A binder for this site on Streptococcus 2-amino-4-hydroxy-6-hydroxymethyldihydropteridine diphosphokinase faces a chemically mixed surface. Leucines and glutamates share a helix beside a strand of small polar and branched residues, so nonpolar groups, charges and backbone hydrogen-bonding groups lie close together.

Target sequence: MTKVYLSLGSNIGDKKAYLLAALERLEQLAQTSVTSVSSFYETAAWGKTDQDDFLNSCCELETDLTPQELLLACQNIEKELKRVRHEHWGPRTIDIDILLYGNETIATENLSVPHPYMTERAFVLVPLEEIAPQLQLNGQSISSYLAHLNVQEVRKLLV

Starting minibinder, 93 residues: MSLEEAVEEAERLLEEFVKAGRLKKESAYRLFKRELEEVRKAKNPEVRAELKAKLEEIIEEMKKYLEEGKDAPSMAFIVILQELRRKGKEIPR

Backbone model:
């Protein structure tokens, strides 16, 4: 099995319910197990009134799915959750991004791994550091990348 | 009941889900068990009281799912336990 990290985000509707539904569907995938889940984090939205805040999480999977099979599975989950809201048009209700797939480097037209923008995004790195504090990206710790980002915009969702 | 008794009850109900075929993946079982073990480690009395109260709510939901023959919503329960455990680490002693 290969260790994989995903980023999940939602910015419309019942955002926590969408993240939980996505995690449940990921756990139910064949040849795949969710092995760690971060806290949920709120991030200030940019310029949208009814989509003012994002809710983000990261999870760790172990899978025997190939990178392309996993991408398709994630895309199907995104489609399923959009359909459950009865919204066939418009922005996605949940985004699932593949951050890392083992130690592989993948550069195809539809998949880039390591995710090309992950080191610039506090809403990815904050939850990722929570579940993978020893993870190195380009030979550097997650905390070294976070030192150059505005982490104040990312706040843990409290229960 | 005590926090420890609540953890033991949740563990018992988890085994009932497995026996009923309503928790099918070993990974979800192991993750749930791991979170319960972390909850058992809480030392601060206020944190322990909050964890106990919330775990009792989860126990009641687990019982309802078992009575109705439903699959465990394991990720939802696991995330709630994680949130409470992580909140507990942020409270000063």
């Amino acid at each position: 099995m290969t260790k994989v990290y995903l980023s999940l985000g939602s910015n419309i509707g019942d955002k926590k319910a969408y993240l939980l539904a996505a995690l449940e569907r990921l756990e139910q995938l064949a040849q795949t197990s969710v092995t760690s889940v971060s806290s949920f984090y709120e991030t200030a939205a940019w310029g949208k009134t009814d989509q003012d805040d994002f809710l983000n999480s990261c999870c760790e999977l172990e899978t025997d799915l190939t990178p392309q099979e996993l991408l398709l599975a994630c895309q199907n989950i995104e489609k399923e959750l959009k359909r459950v809201r009865h919204e066939h048009w418009g922005p996605r209700t949940i985004d699932i991004d593949i951050l890392l797939y083992g130690n592989e480097t993948i550069a195809t037209e539809n998949l880039s791994v390591p995710h090309p923008y992950m080191t610039e995004r506090a809403f990815v790195l904050v939850p990722l550091e929570e579940i993978a504090p020893q993870l190195q990206l380009n030979g550097q710790s997650i905390s070294s990348y976070l030192a150059h980002l505005n982490v104040q915009e990312v706040r843990k969702l409290l229960v | 009941m005590s926090l420890e008794e609540a953890v033991e009850e949740a563990e018992r109900l988890l085994e009932e889900f497995v026996k009923a075929g309503r928790l099918k993946k070993e990974s979800a079982y192991r993750l749930f068990k791991r979170e319960l073990e972390e909850v058992r480690k809480a030392k601060n009395p206020e944190v322990r009281a909050e964890l106990k109260a919330k775990l009792e709510e989860i126990i009641e939901e687990m019982k309802k799912y078992l009575e109705e023959g439903k699959d465990a919503p394991s990720m939802a329960f696991i995330v709630i336990l994680q949130e409470l455990r992580r909140k507990g680490k942020e409270i000063p002693r």

All structures and binding outcomes here are computed, not measured. Each candidate makes substitutions in the template, the best binder so far, and is compared with it.

## Candidate 1

Of the template and its Glu83Lys variant, the template is the better predicted binder. In helix 4, Glu83 forms a salt bridge with target Lys16 and rests against target Val159. The variant has no reliable pose, plausibly because charge reversal turns that attraction into repulsion.

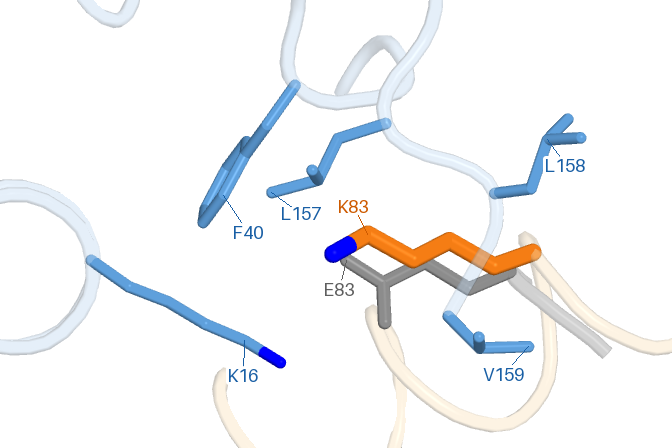
Binder Glu83Lys near target Lys16, Phe40 and Val159, with the old side chain gray, the new one orange and target residues blue. Only one of the repeated predictions is pictured each time, with dashes for its possible hydrogen bonds; some don't hold up in repeat predictions, and the text doesn't count them.

## Candidate 2

The Ala28Ser + Glu37Arg variant is predicted to bind about as well as the template, which stays. In helix 2, Ala28 touches target Glu27 and hydrogen-bonds to it through its backbone. Serine replaces these contacts with a side-chain hydrogen bond. Binder position 37 has no lasting target contact with either charge.

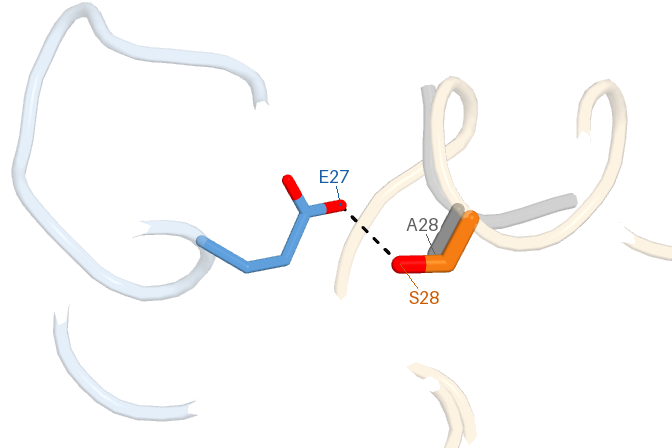
Binder Ala28Ser beside target Glu27.

## Candidate 3

If Arg22Lys is made, predicted binding is comparable, and the template is retained. This loop position keeps its positive charge, and neither side chain steadily engages the target.

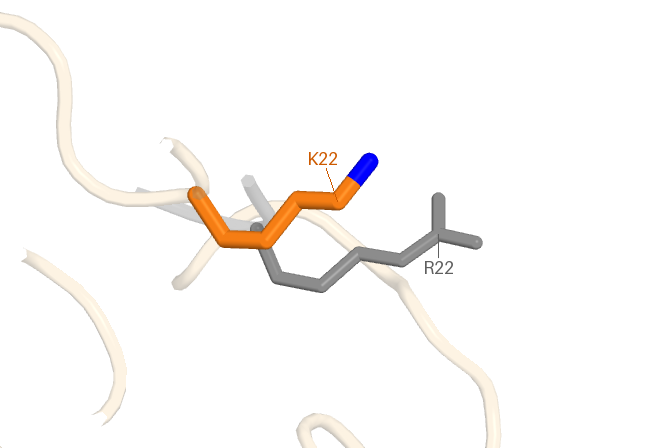
Binder Arg22Lys, with no target residue close enough to draw.

## Candidate 4

Given Met75His + Gln82Tyr, predicted binding drops. Both lie in helix 4, where Met75 nestles against target Leu23, Glu24, Glu27 and Val34, while Gln82 only grazes target Val37. The variant cannot be placed with confidence. Rigid rings may fit poorly where flexible chains sat, but the two effects are not separated.

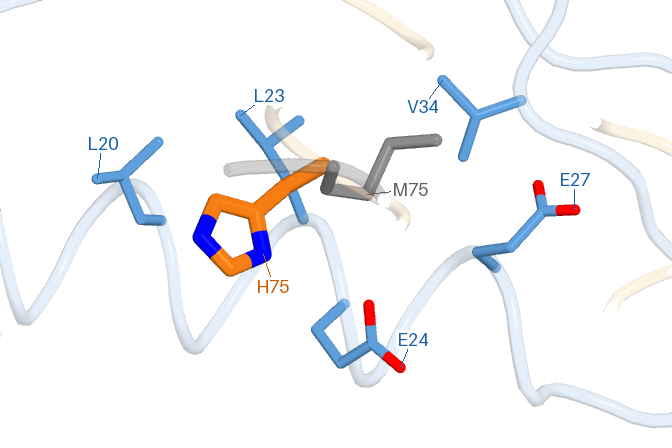
Binder Met75His among target Leu20, Leu23, Glu24, Glu27 and Val34.

## Candidate 5

The Ala28Ser + Phe32Met variant is predicted to bind far more tightly and becomes the template. Ser28 hydrogen-bonds to target Glu27 through both backbone and side chain, whereas position 32, also in helix 2, has no steady target contact before or after. Several contacts disappear, including the salt bridge from binder Glu90 to target Lys156. These changes do not explain so large a gain.

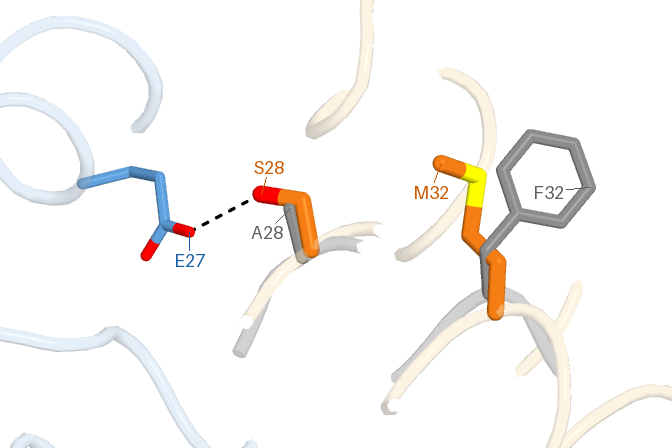
Binder Ala28Ser + Phe32Met, with target Glu27.

## Candidate 6

Met75Ser is predicted to impair binding. Serine adds hydrogen bonds to target Leu20 and Glu24 and still touches Leu23, but no longer reaches Glu27 or Val34. Binder Ser27 also loses its bond to target Glu27. The new polar contacts apparently cannot replace methionine's broad nonpolar coverage.

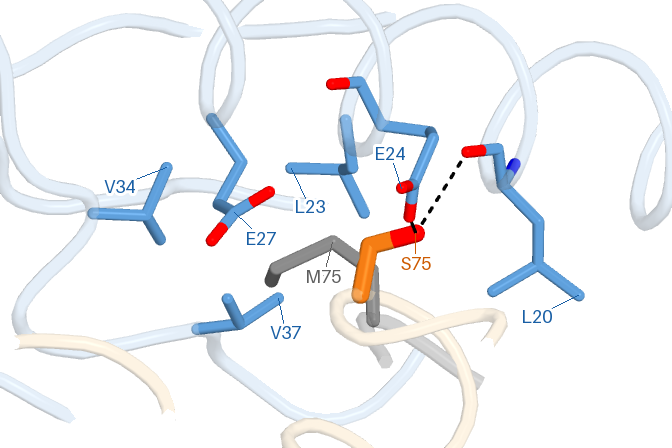
Binder Met75Ser near target Leu20, Leu23, Glu24, Glu27 and Val34.

## Candidate 7

Between the template and the Lys54His + Met75Leu variant, the prediction favors the template by a wide margin. Lys54, in helix 3, hydrogen-bonds to the backbone of target Val159, and the variant has no dependable pose. Leucine preserves hydrophobicity at position 75, but is branched and shorter than methionine. Either substitution could be responsible.

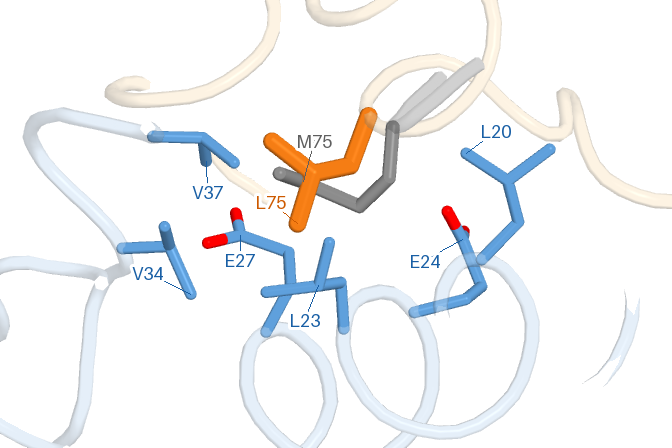
Binder Met75Leu near target Leu23, Glu24, Glu27 and Val34.

## Candidate 8

The Leu31Gln variant is expected to bind less avidly than the template. Leu31, in helix 2, lies against target Thr35. Glutamine keeps that contact and adds a hydrogen bond to the backbone of target Val34. The bond may not repay the cost of stripping water from an amide.

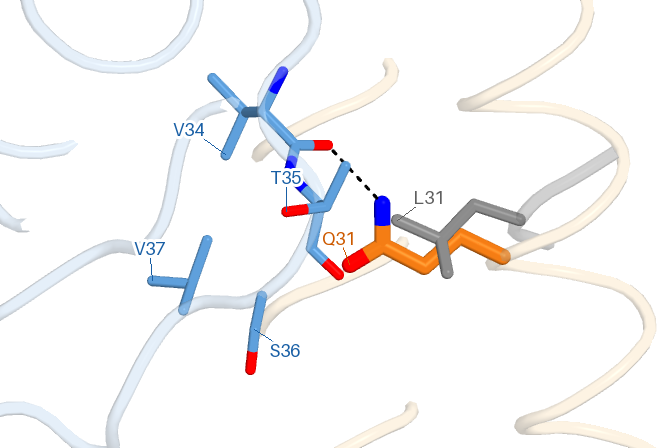
Binder Leu31Gln beside target Val34, Thr35, Ser36 and Val37.

## Candidate 9

If Pro73Gly + Gln82Leu is made, predicted binding is far poorer, with no well-defined pose. Pro73, in a loop, only brushes target Glu24, while Gln82 in this template hydrogen-bonds to the backbone of target Val37. Leucine's side chain cannot make that bond, and glycine may loosen the loop before helix 4. Their separate contributions are unknown.

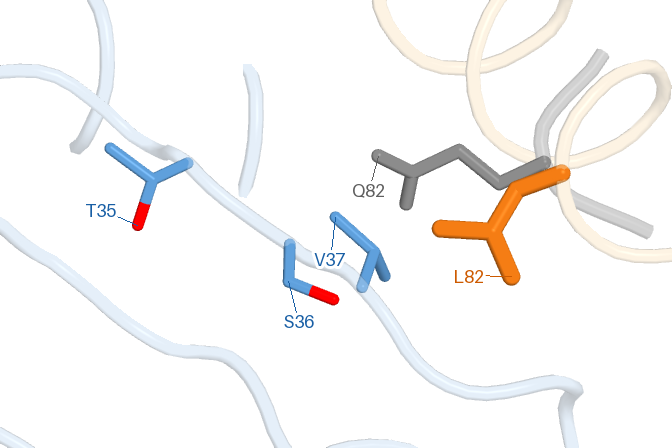
Binder Gln82Leu laid onto the earlier pose, with target Thr35, Ser36 and Val37.

## Candidate 10

With Met75Arg, predicted binding falls sharply, and no convincing pose emerges. Arginine might seem suited to target Glu24 and Glu27, but methionine also covers target Leu23 and Val34. A bulky charged group probably fits this partly nonpolar patch badly.

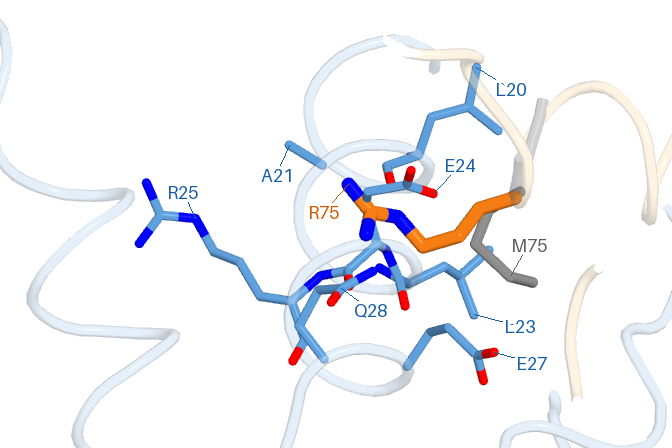
Binder Met75Arg laid onto the earlier pose, near target Leu23, Glu24, Glu27 and Gln28.

## Candidate 11

The Ser28Ala variant is predicted to bind more tightly and becomes the template. Both hydrogen bonds from position 28 to target Glu27 give way to a glancing contact, so contacts do not explain the gain, although alanine's helix preference might. Phe32Met is now the only difference from the start, which assigns the earlier improvement to it, perhaps through packing within the binder.

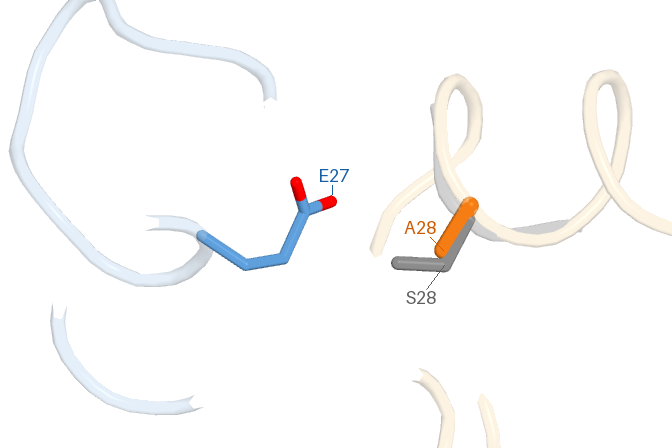
Binder Ser28Ala beside target Glu27.

## Candidate 12

Arg86Glu makes essentially no difference to predicted binding and is not adopted. In helix 4, Arg86 forms a salt bridge with target Glu130 and hydrogen-bonds to target Ser39 and the Val37 backbone. Glutamate pairs with target Lys156 instead, while binder Glu83 regains its bridge to target Lys16. With opposite charges available on the target, one pairing apparently compensates for another.

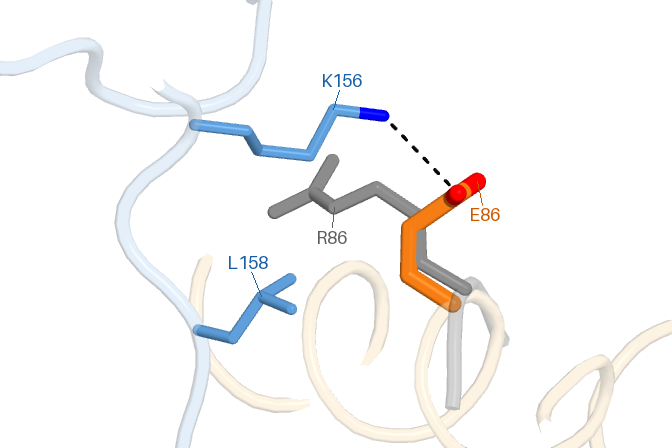
Binder Arg86Glu near target Lys156 and Leu158, with the old binder laid onto the new pose.

## Candidate 13

Set against the Met75Arg + Gln82Ile variant, the template is much the better predicted binder. The variant lacks a credible pose. Isoleucine removes the amide that bonds to the backbone of target Val37, but Met75Arg alone is already strongly unfavorable, so little is learned about position 82.

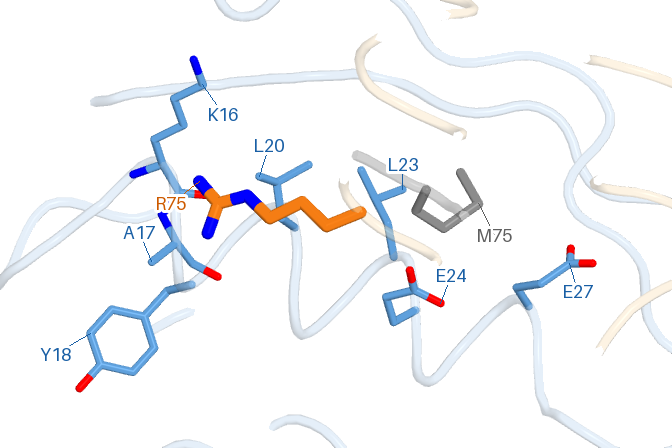
Binder Met75Arg laid onto the earlier pose, near target Leu20, Leu23, Glu24 and Glu27.

## Candidate 14

The Lys54Glu + Arg86Lys variant is expected to bind far less avidly than the template. Position 54 loses its contact with target Val159. Lys86 retains the links to target Ser39 and Glu130, but loses the Val37 backbone bond and approaches the like charge of target Lys156. Binder Val79 also leaves target Val37. The penalty cannot be assigned to one substitution.

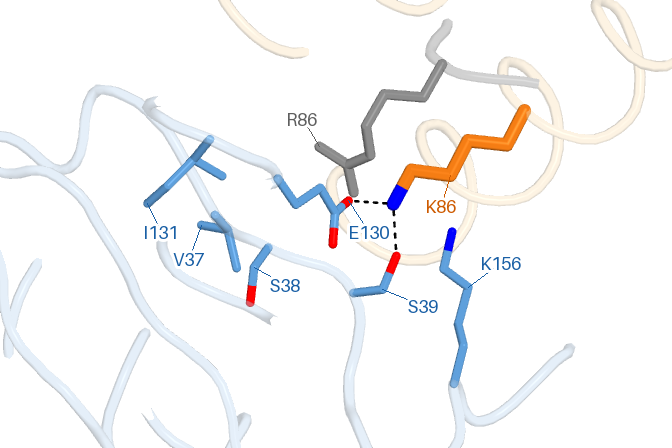
Binder Arg86Lys near target Val37, Ser39, Glu130 and Lys156.

## Candidate 15

If Leu51Met is made, predicted binding is better, and the variant becomes the template. Neither residue at this helix 3 position steadily touches the target. Elsewhere, binder Ala28 regains its packing and backbone bond with target Glu27, and binder Gln82 adds a bond to the backbone of target Thr35, although binder Arg86 releases target Ser39. The effect is presumably indirect, perhaps an adjustment of the helices.

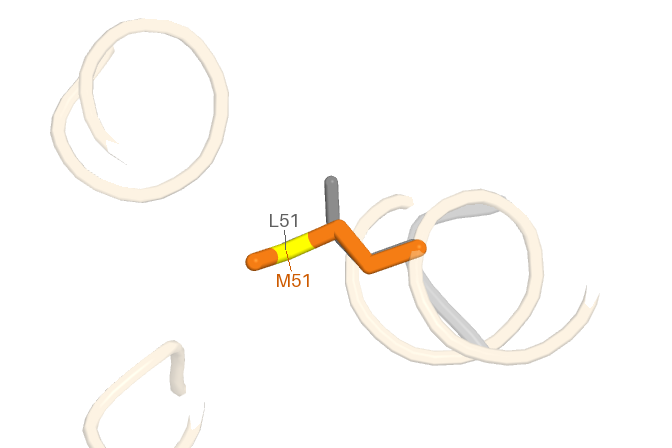
Binder Leu51Met, with no target residue close enough to draw.

## Candidate 16

Given Ser27Ala, predicted binding stays level, and the template stands. In helix 2, Ser27 hydrogen-bonds to target Glu27, whereas alanine only skims target Glu27 and Ser33. The backbone bond from binder Ala28 also goes, suggesting that these bonds contribute little net stability.

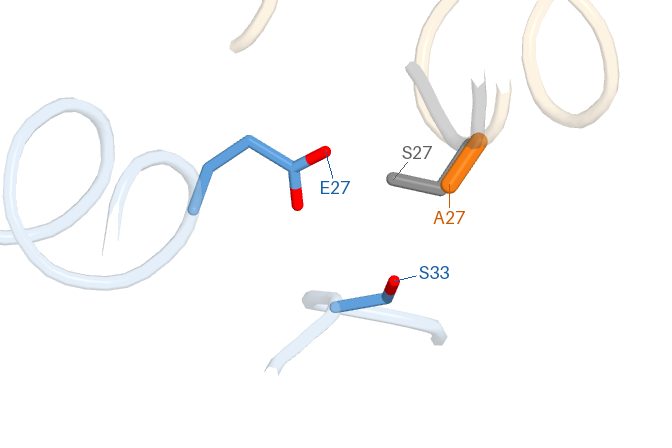
Binder Ser27Ala beside target Glu27 and Ser33.

## Candidate 17

The Ser27Thr + Ala72Gly variant is predicted to bind far less tightly than the template. Threonine keeps the bond to target Glu27 and adds one to target Ser33, while loop position 72 loses its slight contact with target Glu24. Binder Lys25 loses its salt bridge to target Glu27, and binder Ala28 its contacts there. Either threonine's branching or glycine's flexibility could disturb the fit.

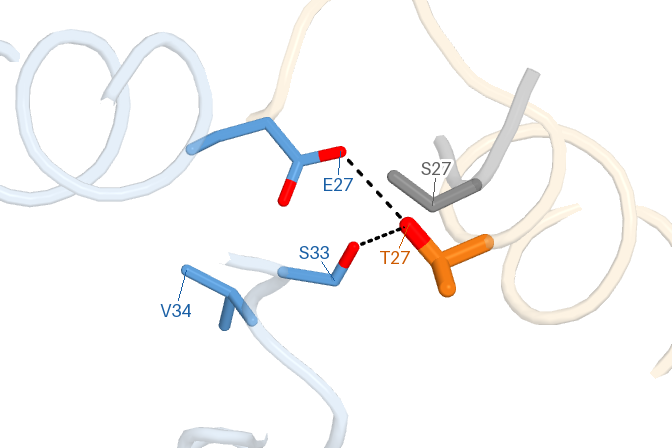
Binder Ser27Thr beside target Glu27, Ser33 and Val34.

## The resulting design

The best design overall is candidate 15, carrying Phe32Met + Leu51Met. It is predicted to bind far better than the start, with a confidently modelled interface.

Final sequence: MSLEEAVEEAERLLEEFVKAGRLKKESAYRLMKRELEEVRKAKNPEVRAEMKAKLEEIIEEMKKYLEEGKDAPSMAFIVILQELRRKGKEIPR

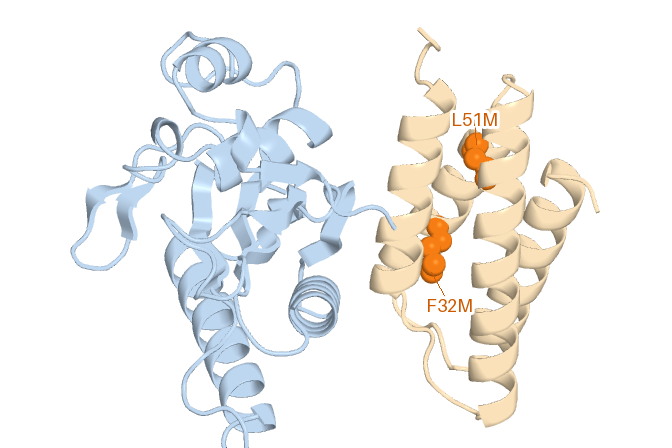
The final complex, with the target pale blue, the binder pale orange and side chains that differ from the start as orange spheres.

The predictions favor a long, flexible, nonpolar side chain at binder position 75, covering target Leu23, Glu24, Glu27 and Val34. Every candidate that replaces this methionine fares worse, although only serine and arginine are tested alone. Binder Ala76 against target Leu20, and Val79 against target Val37 and Phe40, extend the nonpolar contact. Against target Thr35, leucine is preferred to glutamine at binder position 31.

Around this core, binder Lys25 pairs with target Glu27, and binder Gln82 bonds to the backbone of target Thr35 and Val37, though neither is varied alone. Binder position 86 accepts arginine facing target Glu130 or glutamate facing target Lys156. Position 27 tolerates serine or alanine, and position 28 favors alanine. Behind the interface, methionines at 32 and 51 improve predicted binding without steady target contact.

The predictions argue against lysine at binder position 83 and against trading nonpolar side chains for extra hydrogen bonds at 31 and 75. Substitutions at 54 and loop glycines at 72 or 73 also warrant caution, although they appear only in unfavorable pairs.